Reading a nanobody interface on an IclR-family regulator

How does a small protein hold a surface that is oily in one place and acidic in the next? Oily side chains want to be buried against oily partners, while acidic ones want a positive charge or a hydrogen bond, and the binder must satisfy both within a few residues. The target is an IclR family transcriptional regulator from Actinomycetes, and the sequence used may be one domain of it. Proteins of this family are bacterial regulators that control gene expression by binding DNA.

The binder is a nanobody, a single antibody domain that makes contact mainly through three loops, CDR1, CDR2 and CDR3. Every structure and every binding outcome described here is computed, not measured. Each step makes one or more edits to the parent sequence, meaning the best design so far, and an edit is kept only if the step is predicted to improve binding. Residues are numbered sequentially along each chain shown.

Target sequence: MTLRVFELASSVLGSFDLRTEASHVMSDLAARFDENVYLVVPDGARAMCLDLIESSRPVRVMSLSVGRSLPLFIGGAPLALLAELEDTSLPKVLATGPLSTPLGDEVTEEELRSVLVQTRKRGYAISLEDVTPGVAALGACIFDRSGRPVAALSFGGFIANFAQPRLTELADALVEGALTISKRLGFQSTH
Starting nanobody sequence: QVQLQESGGGLVQPGGSLRLSCAASGSISSFRLMGWYRQPPGKQREWVATITSFGGTYYADSVKGRFAISRDNAKNTVYLQMNDLKPEDTAVYYCNALSSKDNSWGQGTQVTVSS

Predicted starting complex, target first:
Amino acid sequence: MTLRVFELASSVLGSFDLRTEASHVMSDLAARFDENVYLVVPDGARAMCLDLIESSRPVRVMSLSVGRSLPLFIGGAPLALLAELEDTSLPKVLATGPLSTPLGDEVTEEELRSVLVQTRKRGYAISLEDVTPGVAALGACIFDRSGRPVAALSFGGFIANFAQPRLTELADALVEGALTISKRLGFQSTH
Amino acid sequence: QVQLQESGGGLVQPGGSLRLSCAASGSISSFRLMGWYRQPPGKQREWVATITSFGGTYYADSVKGRFAISRDNAKNTVYLQMNDLKPEDTAVYYCNALSSKDNSWGQGTQVTVSS
Repeated sequence: MTLRVFELASSVLGSFDLRTEASHVMSDLAARFDENVYLVVPDGARAMCLDLIESSRPVRVMSLSVGRSLPLFIGGAPLALLAELEDTSLPKVLATGPLSTPLGDEVTEEELRSVLVQTRKRGYAISLEDVTPGVAALGACIFDRSGRPVAALSFGGFIANFAQPRLTELADALVEGALTISKRLGFQSTH
Repeated sequence: QVQLQESGGGLVQPGGSLRLSCAASGSISSFRLMGWYRQPPGKQREWVATITSFGGTYYADSVKGRFAISRDNAKNTVYLQMNDLKPEDTAVYYCNALSSKDNSWGQGTQVTVSS
């Protein structure tokens, strides 16, 4: 067995552990709030959807599905990851060239850095109509035992369902859920 | 950080109308979600209306058909037209602007509906 085969096997097993540890939290959030719940992992300058629980709403909005990806600078979960991976991942994102959203909005480096600062300060990411008109998302980062960001938990859905005070309720539950998953992965929080 | 200043509140009789304005200190074109909230006396702040950057408008059931939200990006202003006002509309009205970066609130303007 070559080192490359061992590295691939270890990566697959790590992803399986993450999905297993996240499953109860994701199910709880989906049942309580009835919004799409995403589990997302970083992949270079992009973020990939590892798992998804769809809402039961009659009209559902989907920006992402399992196995699909978004640039790290777009979306709730991608921005939450980028905020915690800024030093290592932002250079890779910027190297892809001028940044624009799928809707054609330019994203400058200065604006993106400011968004990441506020995301870290707030404790979660907010994405409003970055990919699809009428769609909002929130993202909260998940950490492993060494304190490294390894995934993000996300709500996504129709933007009207993300107005206050529900925005705060969703955000608080998402952050709490992400911390619960992190603790199950061995993360030690001082708070 | 964008500063928001509400105006247009006051005392009005039941059935009357008021138009609230929320003036921003800078561009509001980047704020994808703007809205109005209100805090009735002795109650918690509650949602009233939302406008998105793509023109979607949404209203609380208690104000549907009576209130209209609009935005003028050139003037950096959001409006709330309030018609057929009722005593239960008495509250401090707050403007909110939300983007991926900022969550800004105004200081509020008092609306009092009394016979």

What does arginine in place of the nanobody's Ser99, in CDR3, do?

It brings a large predicted loss, so the parent sequence stays as it is. Ser99 makes only light contact with the target's Ile126 and Leu128. With arginine the model finds no placement it can trust, so no new contacts can be read. A long, charged side chain probably suits this mostly oily spot poorly.

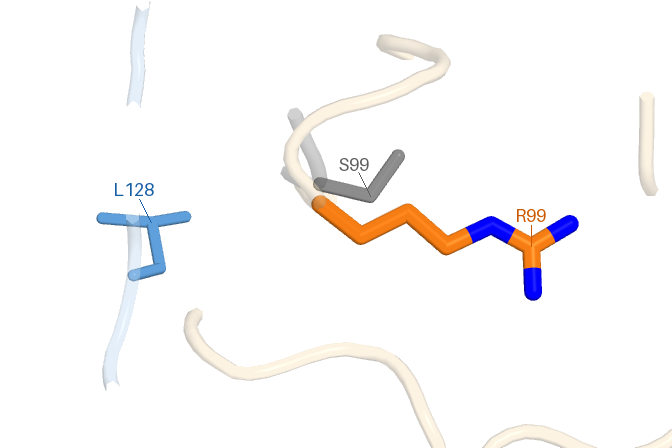
Arginine in place of Ser99, with the old side chain in gray, the new one in orange and the target's Leu128 in blue. In every panel, a dashed line is a polar contact in that particular model; a bond that most other predictions lack is treated as absent in the text.

What if three edits arrive together: glutamine in place of Thr50 and phenylalanine in place of Thr52, both in CDR2, and tyrosine in place of Ser99 in CDR3?

The trio is predicted to bind far more weakly, and none of it is carried forward. In the parent sequence Thr52 rests against the target's Ile159, while Thr50 and Ser99 only graze the surface. The variant has no reliable modelled position. All three side chains grow, which may be too much bulk, but the step cannot say which edit does the harm.

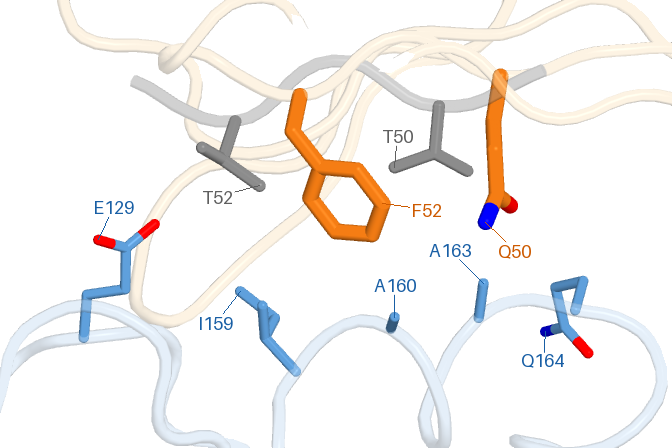
Phenylalanine in place of Thr52 and glutamine in place of Thr50, with the target's Glu129, Ile159, Ala160, Ala163 and Gln164.

How does the interface take arginine in place of Leu33, in CDR1?

The modelled interaction gets much weaker, and Leu33 stays. This leucine sits against the target's Ile159, one oily side chain on another. Arginine puts a positive charge there, a likely mismatch, and the model no longer settles on a dependable pose.

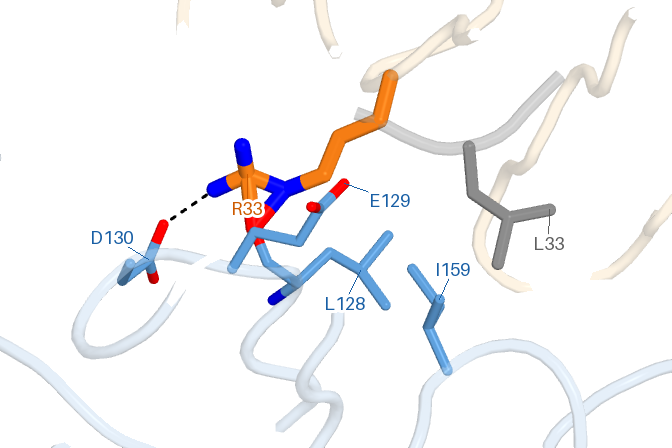
Arginine in place of Leu33, with the target's Leu128, Glu129, Asp130 and Ile159.

Is phenylalanine in place of Leu98, in CDR3, an even swap of one oily residue for another?

No: it is predicted to diminish binding greatly, and the parent sequence is unchanged. Leu98 lies between the target's Leu128 and Leu167. Phenylalanine is just as oily but larger and flat, so shape is the likelier problem than polarity. With no credible pose for the variant, that remains an inference.

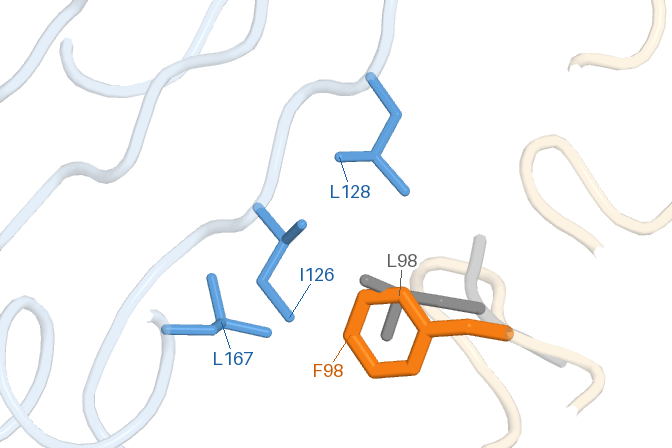
Phenylalanine in place of Leu98, with the target's Ile126, Leu128 and Leu167.

What follows from tyrosine in place of Lys101, further along CDR3?

A predicted loss follows, plain but not among the largest, and Lys101 is kept. The lysine leans on the target's Ser114. The tyrosine variant cannot be placed with confidence, so its contacts are unknown; a bulky ring may simply be hard to fit here.

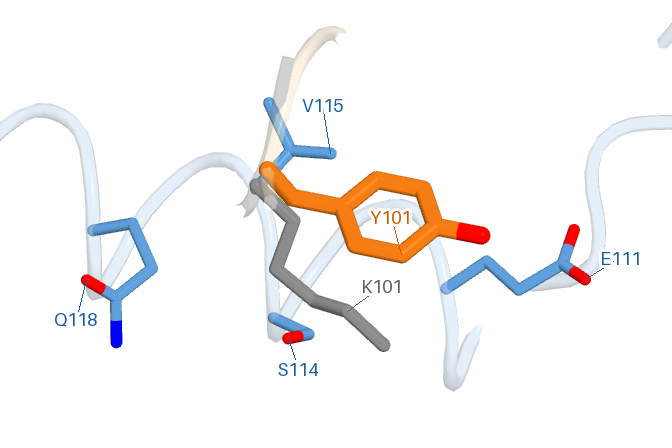
Tyrosine in place of Lys101, with the target's Glu111, Ser114, Val115 and Gln118.

What does lysine in place of Arg32, in CDR1, change?

This edit is predicted to boost binding, and it joins the parent sequence. Both side chains are positively charged, and both form a salt bridge with the target's Asp105 while resting on its Leu128. The listed contacts are the same before and after, so they do not explain the gain.

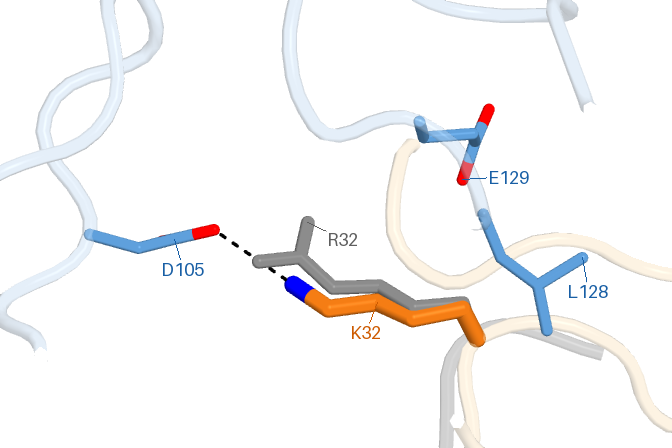
Lysine in place of Arg32, with the target's Asp105, Leu128 and Glu129.

Could lysine in place of Thr52, in CDR2, also work?

It is predicted to bind far more weakly, and Thr52 remains. The threonine is small and lies against the target's Ile159. Lysine is long and charged, a doubtful partner for an oily side chain, even though the acidic Glu129 is close by. The model offers no firm pose to test that idea.

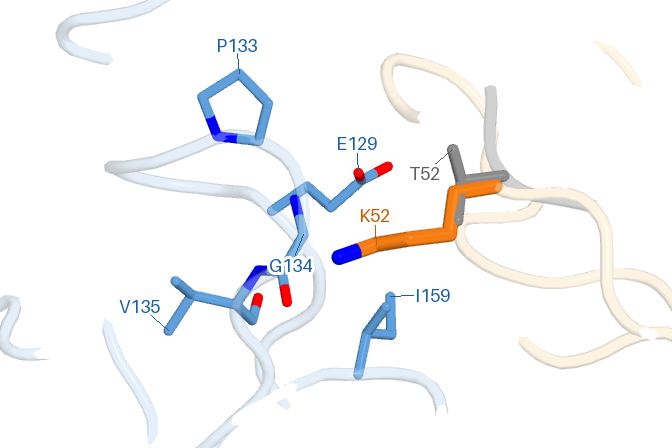
Lysine in place of Thr52, laid onto the earlier design's pose, with the target's Glu129, Pro133, Gly134, Val135 and Ile159.

And phenylalanine in place of Leu33, which keeps that CDR1 position oily?

Here too there is a large predicted loss, and the edit is dropped. Leu33 touches the target's Ile159, and phenylalanine should not object to oily company. Its greater size is the likelier difficulty, though the variant's position is too uncertain to show it.

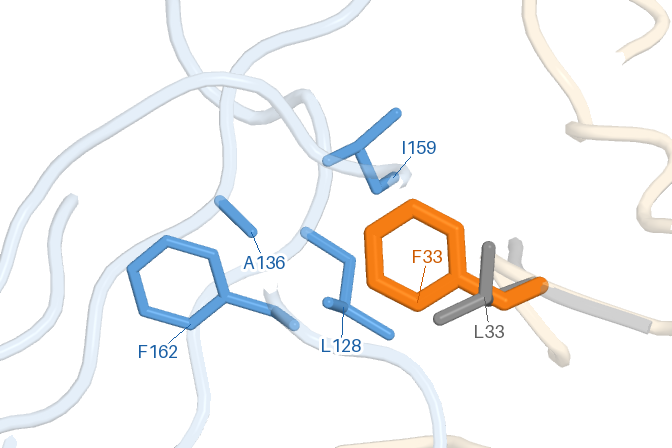
Phenylalanine in place of Leu33, laid onto the earlier design's pose, with the target's Leu128, Ala136, Ile159 and Phe162.

What is the combined effect of threonine in place of Tyr58 in CDR2, with valine in place of Ser100 and glutamine in place of Lys101 in CDR3?

The modelled interaction gets weaker, and all three edits are set aside. Tyr58 loses its contact with the target's Phe158 and keeps only a faint one with Ala160. At position 100 the backbone hydrogen bond to Arg122 survives, but the side chain's hydrogen bond to the backbone of Ile126 goes, since valine has no polar group to make it. Glutamine touches its neighbors more lightly than Lys101 does. The blame cannot be divided among the three.

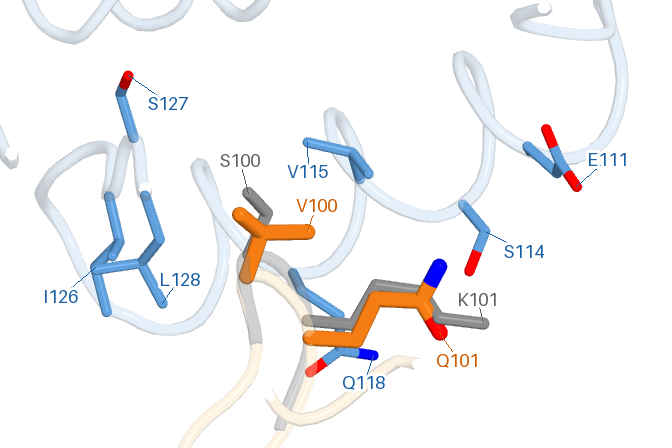
Valine in place of Ser100 and glutamine in place of Lys101, with the target's Glu111, Ser114, Val115, Gln118, Ile126, Ser127 and Leu128.

Does the pair of methionine in place of Tyr58 and asparagine in place of Lys101 fare differently?

The pair is predicted to diminish binding by a wide margin, and neither edit is kept. Methionine still meets the target's Ala160 but not Phe158, and asparagine reaches only Val115, where Lys101 also touches Ser114 and Gln118. Elsewhere, Lys32 loses its salt bridge with Asp105. Losing that pairing of opposite charges may account for part of the drop, but the two edits are not separated.

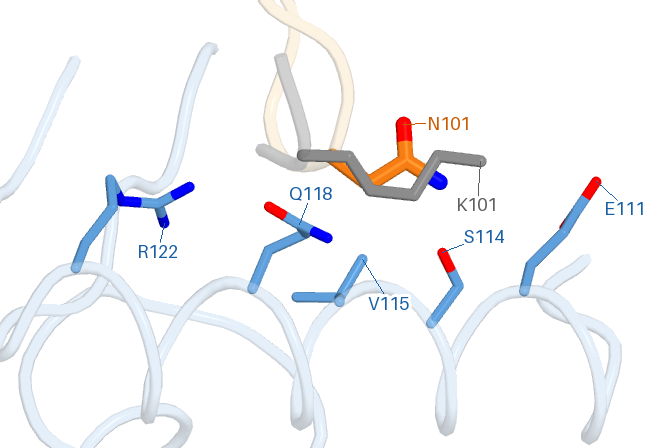
Asparagine in place of Lys101, with the target's Glu111, Ser114, Val115, Gln118 and Arg122.

What comes of tyrosine in place of Phe54, in CDR2, together with alanine in place of Lys101?

Together they give a predicted gain, and both enter the parent sequence. Tyrosine keeps an aromatic ring against the target's Glu129 and adds a hydroxyl, which now hydrogen-bonds to Asp105. Alanine keeps only the contact with Val115. Lys32 gains a salt bridge with Asp130, while Ser53 loses its hydrogen bond to Glu129. The new polar contacts plausibly help, but the credit belongs to the pair.

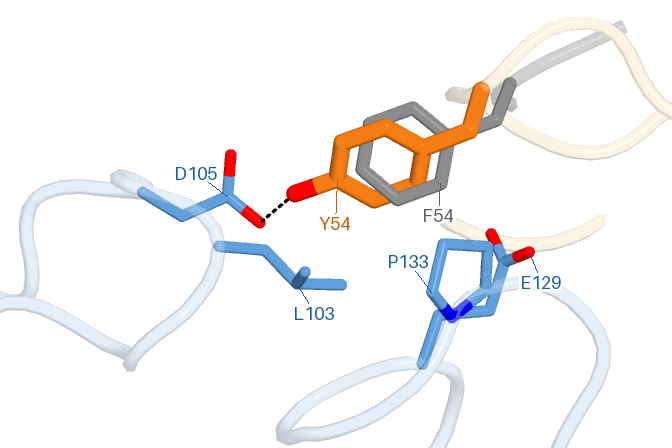
Tyrosine in place of Phe54, with the target's Leu103, Asp105, Glu129 and Pro133.

With alanine now at 101, what does tyrosine in place of Ala101 do?

It is predicted to bind much more weakly, so Ala101 stays. This time the tyrosine can be placed, and it touches the target's Val115 and Gln118, more than alanine does. Lys32, however, loses its salt bridge with Asp130. That may contribute, but the contacts do not fully explain so large a drop.

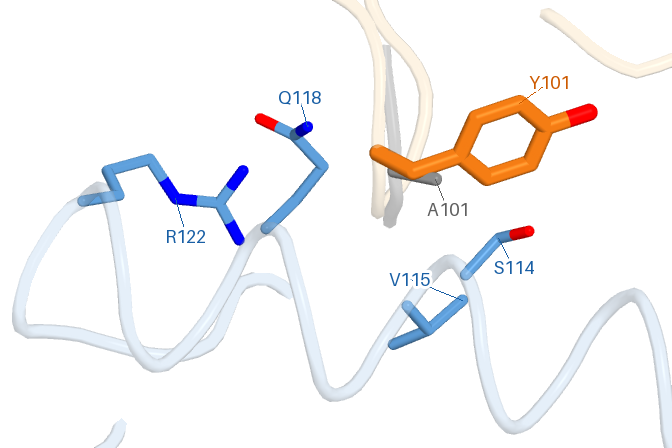
Tyrosine in place of Ala101, with the target's Ser114, Val115, Gln118 and Arg122.

What about tryptophan in place of Tyr58, one large aromatic for another?

This edit brings a predicted loss, and Tyr58 is retained. Tryptophan rests on the same target residues, Phe158, Ile159 and Ala160, and Leu98 even gains contact with Leu167. The one listed loss is the salt bridge between Lys32 and Asp130, so the reason stays unclear.

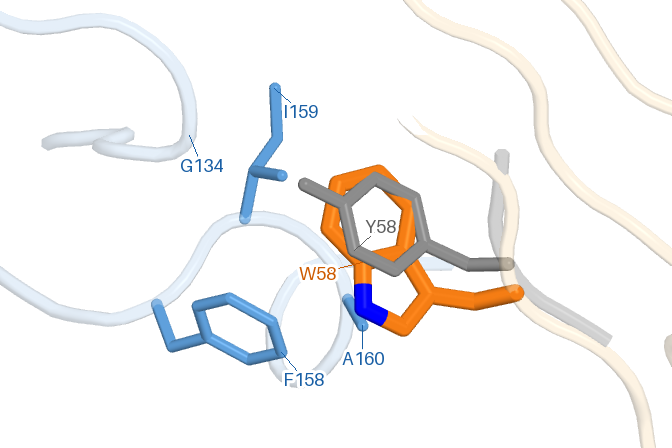
Tryptophan in place of Tyr58, with the target's Gly134, Phe158, Ile159 and Ala160.

Can removing a side chain matter, as with glycine in place of Ser53 in CDR2?

Yes: the modelled interaction gets stronger, and glycine is carried forward. Ser53 only skims the target's Glu129, whereas the backbone of Gly53 hydrogen-bonds to it, as does the backbone of neighboring Tyr54. Without a side chain, the loop may sit closer to that acidic residue. The gain comes despite the loss of the Lys32 salt bridge with Asp130.

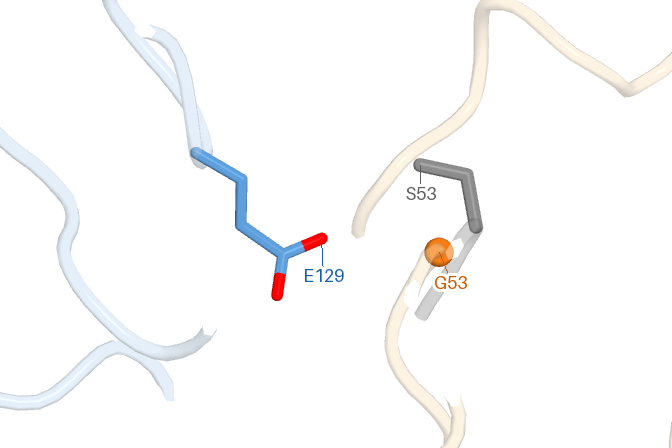
Glycine in place of Ser53, with the target's Glu129.

What do serine in place of Thr52 and asparagine in place of Tyr58, both in CDR2, do alongside asparagine in place of Ser99 in CDR3?

The three together are predicted to bind more tightly, and all become part of the parent sequence. Serine keeps the contact with the target's Ile159 and adds a hydrogen bond to Glu129. Asn58 holds on to Ala160 but gives up Phe158, and Asn99 touches lightly, as Ser99 does. Ala101 also gains a backbone hydrogen bond to Arg122. The extra hydrogen bonds are a reasonable explanation, yet no single edit can claim the result.

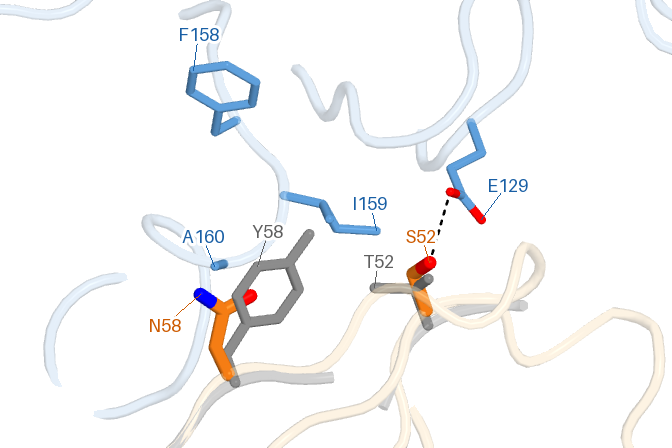
Serine in place of Thr52 and asparagine in place of Tyr58, with the target's Glu129, Phe158, Ile159 and Ala160.

How does the design respond to alanine in place of Leu33, leucine in place of Ser52 and proline in place of Ser100?

There is a large predicted loss, and all three edits are rejected. The parent sequence has Leu33 on the target's Ile159, Ser52 hydrogen-bonded to Glu129, and Ser100 hydrogen-bonded to both Arg122 and the backbone of Ile126. Leucine and proline side chains cannot form hydrogen bonds, which probably hurts. The variant has no trustworthy pose, and the edits cannot be told apart.

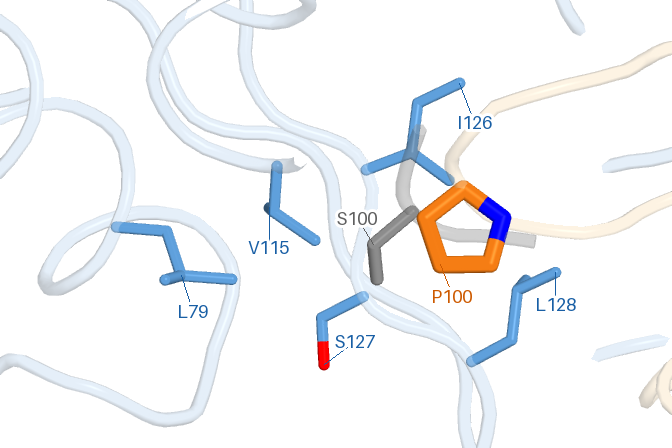
Proline in place of Ser100, with the target's Leu79, Val115, Ile126, Ser127 and Leu128.

Does position 32 need its charge, or will isoleucine in place of Lys32 do?

Isoleucine is predicted to diminish binding, and the lysine stays. The new side chain still lies on the target's Leu128 and also meets Glu129, but the salt bridge with Asp105 is gone. An uncharged side chain cannot replace it, which is the likely cause.

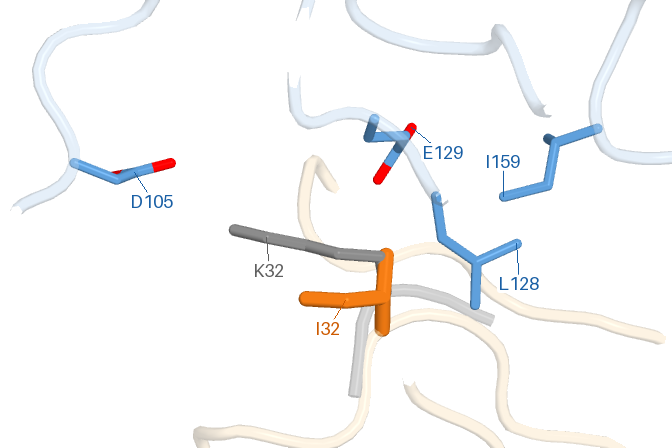
Isoleucine in place of Lys32, with the target's Asp105, Leu128, Glu129 and Ile159.

And tyrosine in place of Leu33 together with histidine in place of Asn99?

The pair is predicted to bind far more weakly, and the parent sequence stands. Tyrosine still touches the target's Ile159, and histidine makes only slight contact with Val115 and Leu128. Meanwhile Ser52 loses its contact with Ile159 and Leu98 loses Leu167. The larger side chains may disturb their neighbors, though which one matters more is unresolved.

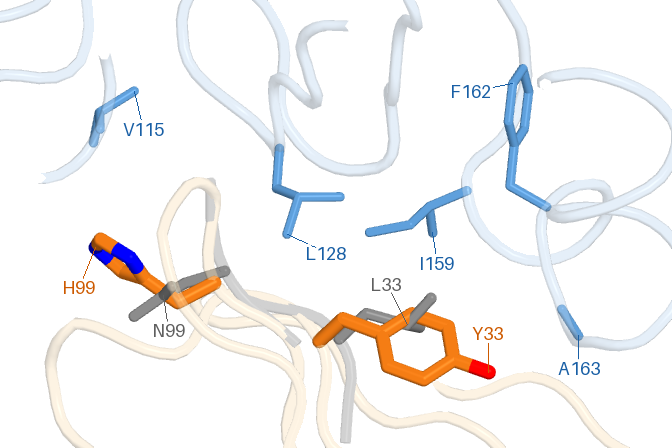
Tyrosine in place of Leu33 and histidine in place of Asn99, with the target's Val115, Leu128, Ile159, Phe162 and Ala163.

Which design, then, comes out best? It is the one that carries Lys32, Ser52, Gly53, Tyr54, Asn58, Asn99 and Ala101, and it is predicted to bind far more tightly than the starting nanobody.

Best design sequence: QVQLQESGGGLVQPGGSLRLSCAASGSISSFKLMGWYRQPPGKQREWVATISGYGGTNYADSVKGRFAISRDNAKNTVYLQMNDLKPEDTAVYYCNALNSADNSWGQGTQVTVSS

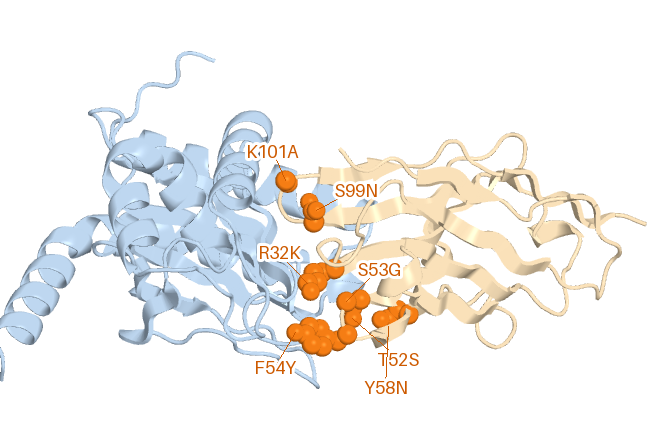
The whole complex of the best design, with the target in pale blue, the binder in pale orange and the side chains that differ from the start as orange spheres.

What does this target want from a binder? The predictions favor a positive charge at position 32, facing the target's Asp105: lysine does better than arginine, and isoleucine does worse. They favor leucine at 33 and 98, against Ile159 and against Leu128 with Leu167. Phenylalanine is costly at either place, as is arginine at 33.

Around the target's Glu129, small residues do well: glycine at 53, and serine at 52, though that serine arrives with other edits. Lysine at 52 is a clear loss. An aromatic residue at 54 suits the surface formed by Leu103, Glu129 and Pro133; tyrosine is the better-supported choice, but it is tested only together with Ala101, and its hydrogen bond to Asp105 is absent from the final model.

In CDR3, Ser100 is worth keeping for its hydrogen bonds to Arg122 and the backbone of Ile126, although its replacements are tried only in groups. Position 101 favors small alanine, and tyrosine loses there against both lysine and alanine. Asparagine is accepted at 58 and 99 as part of a group, while tryptophan at 58 and arginine at 99 each lose alone. What to avoid, then, is extra bulk where the fit is close, charge against the oily patch, and any edit that gives up the salt bridge to Asp105.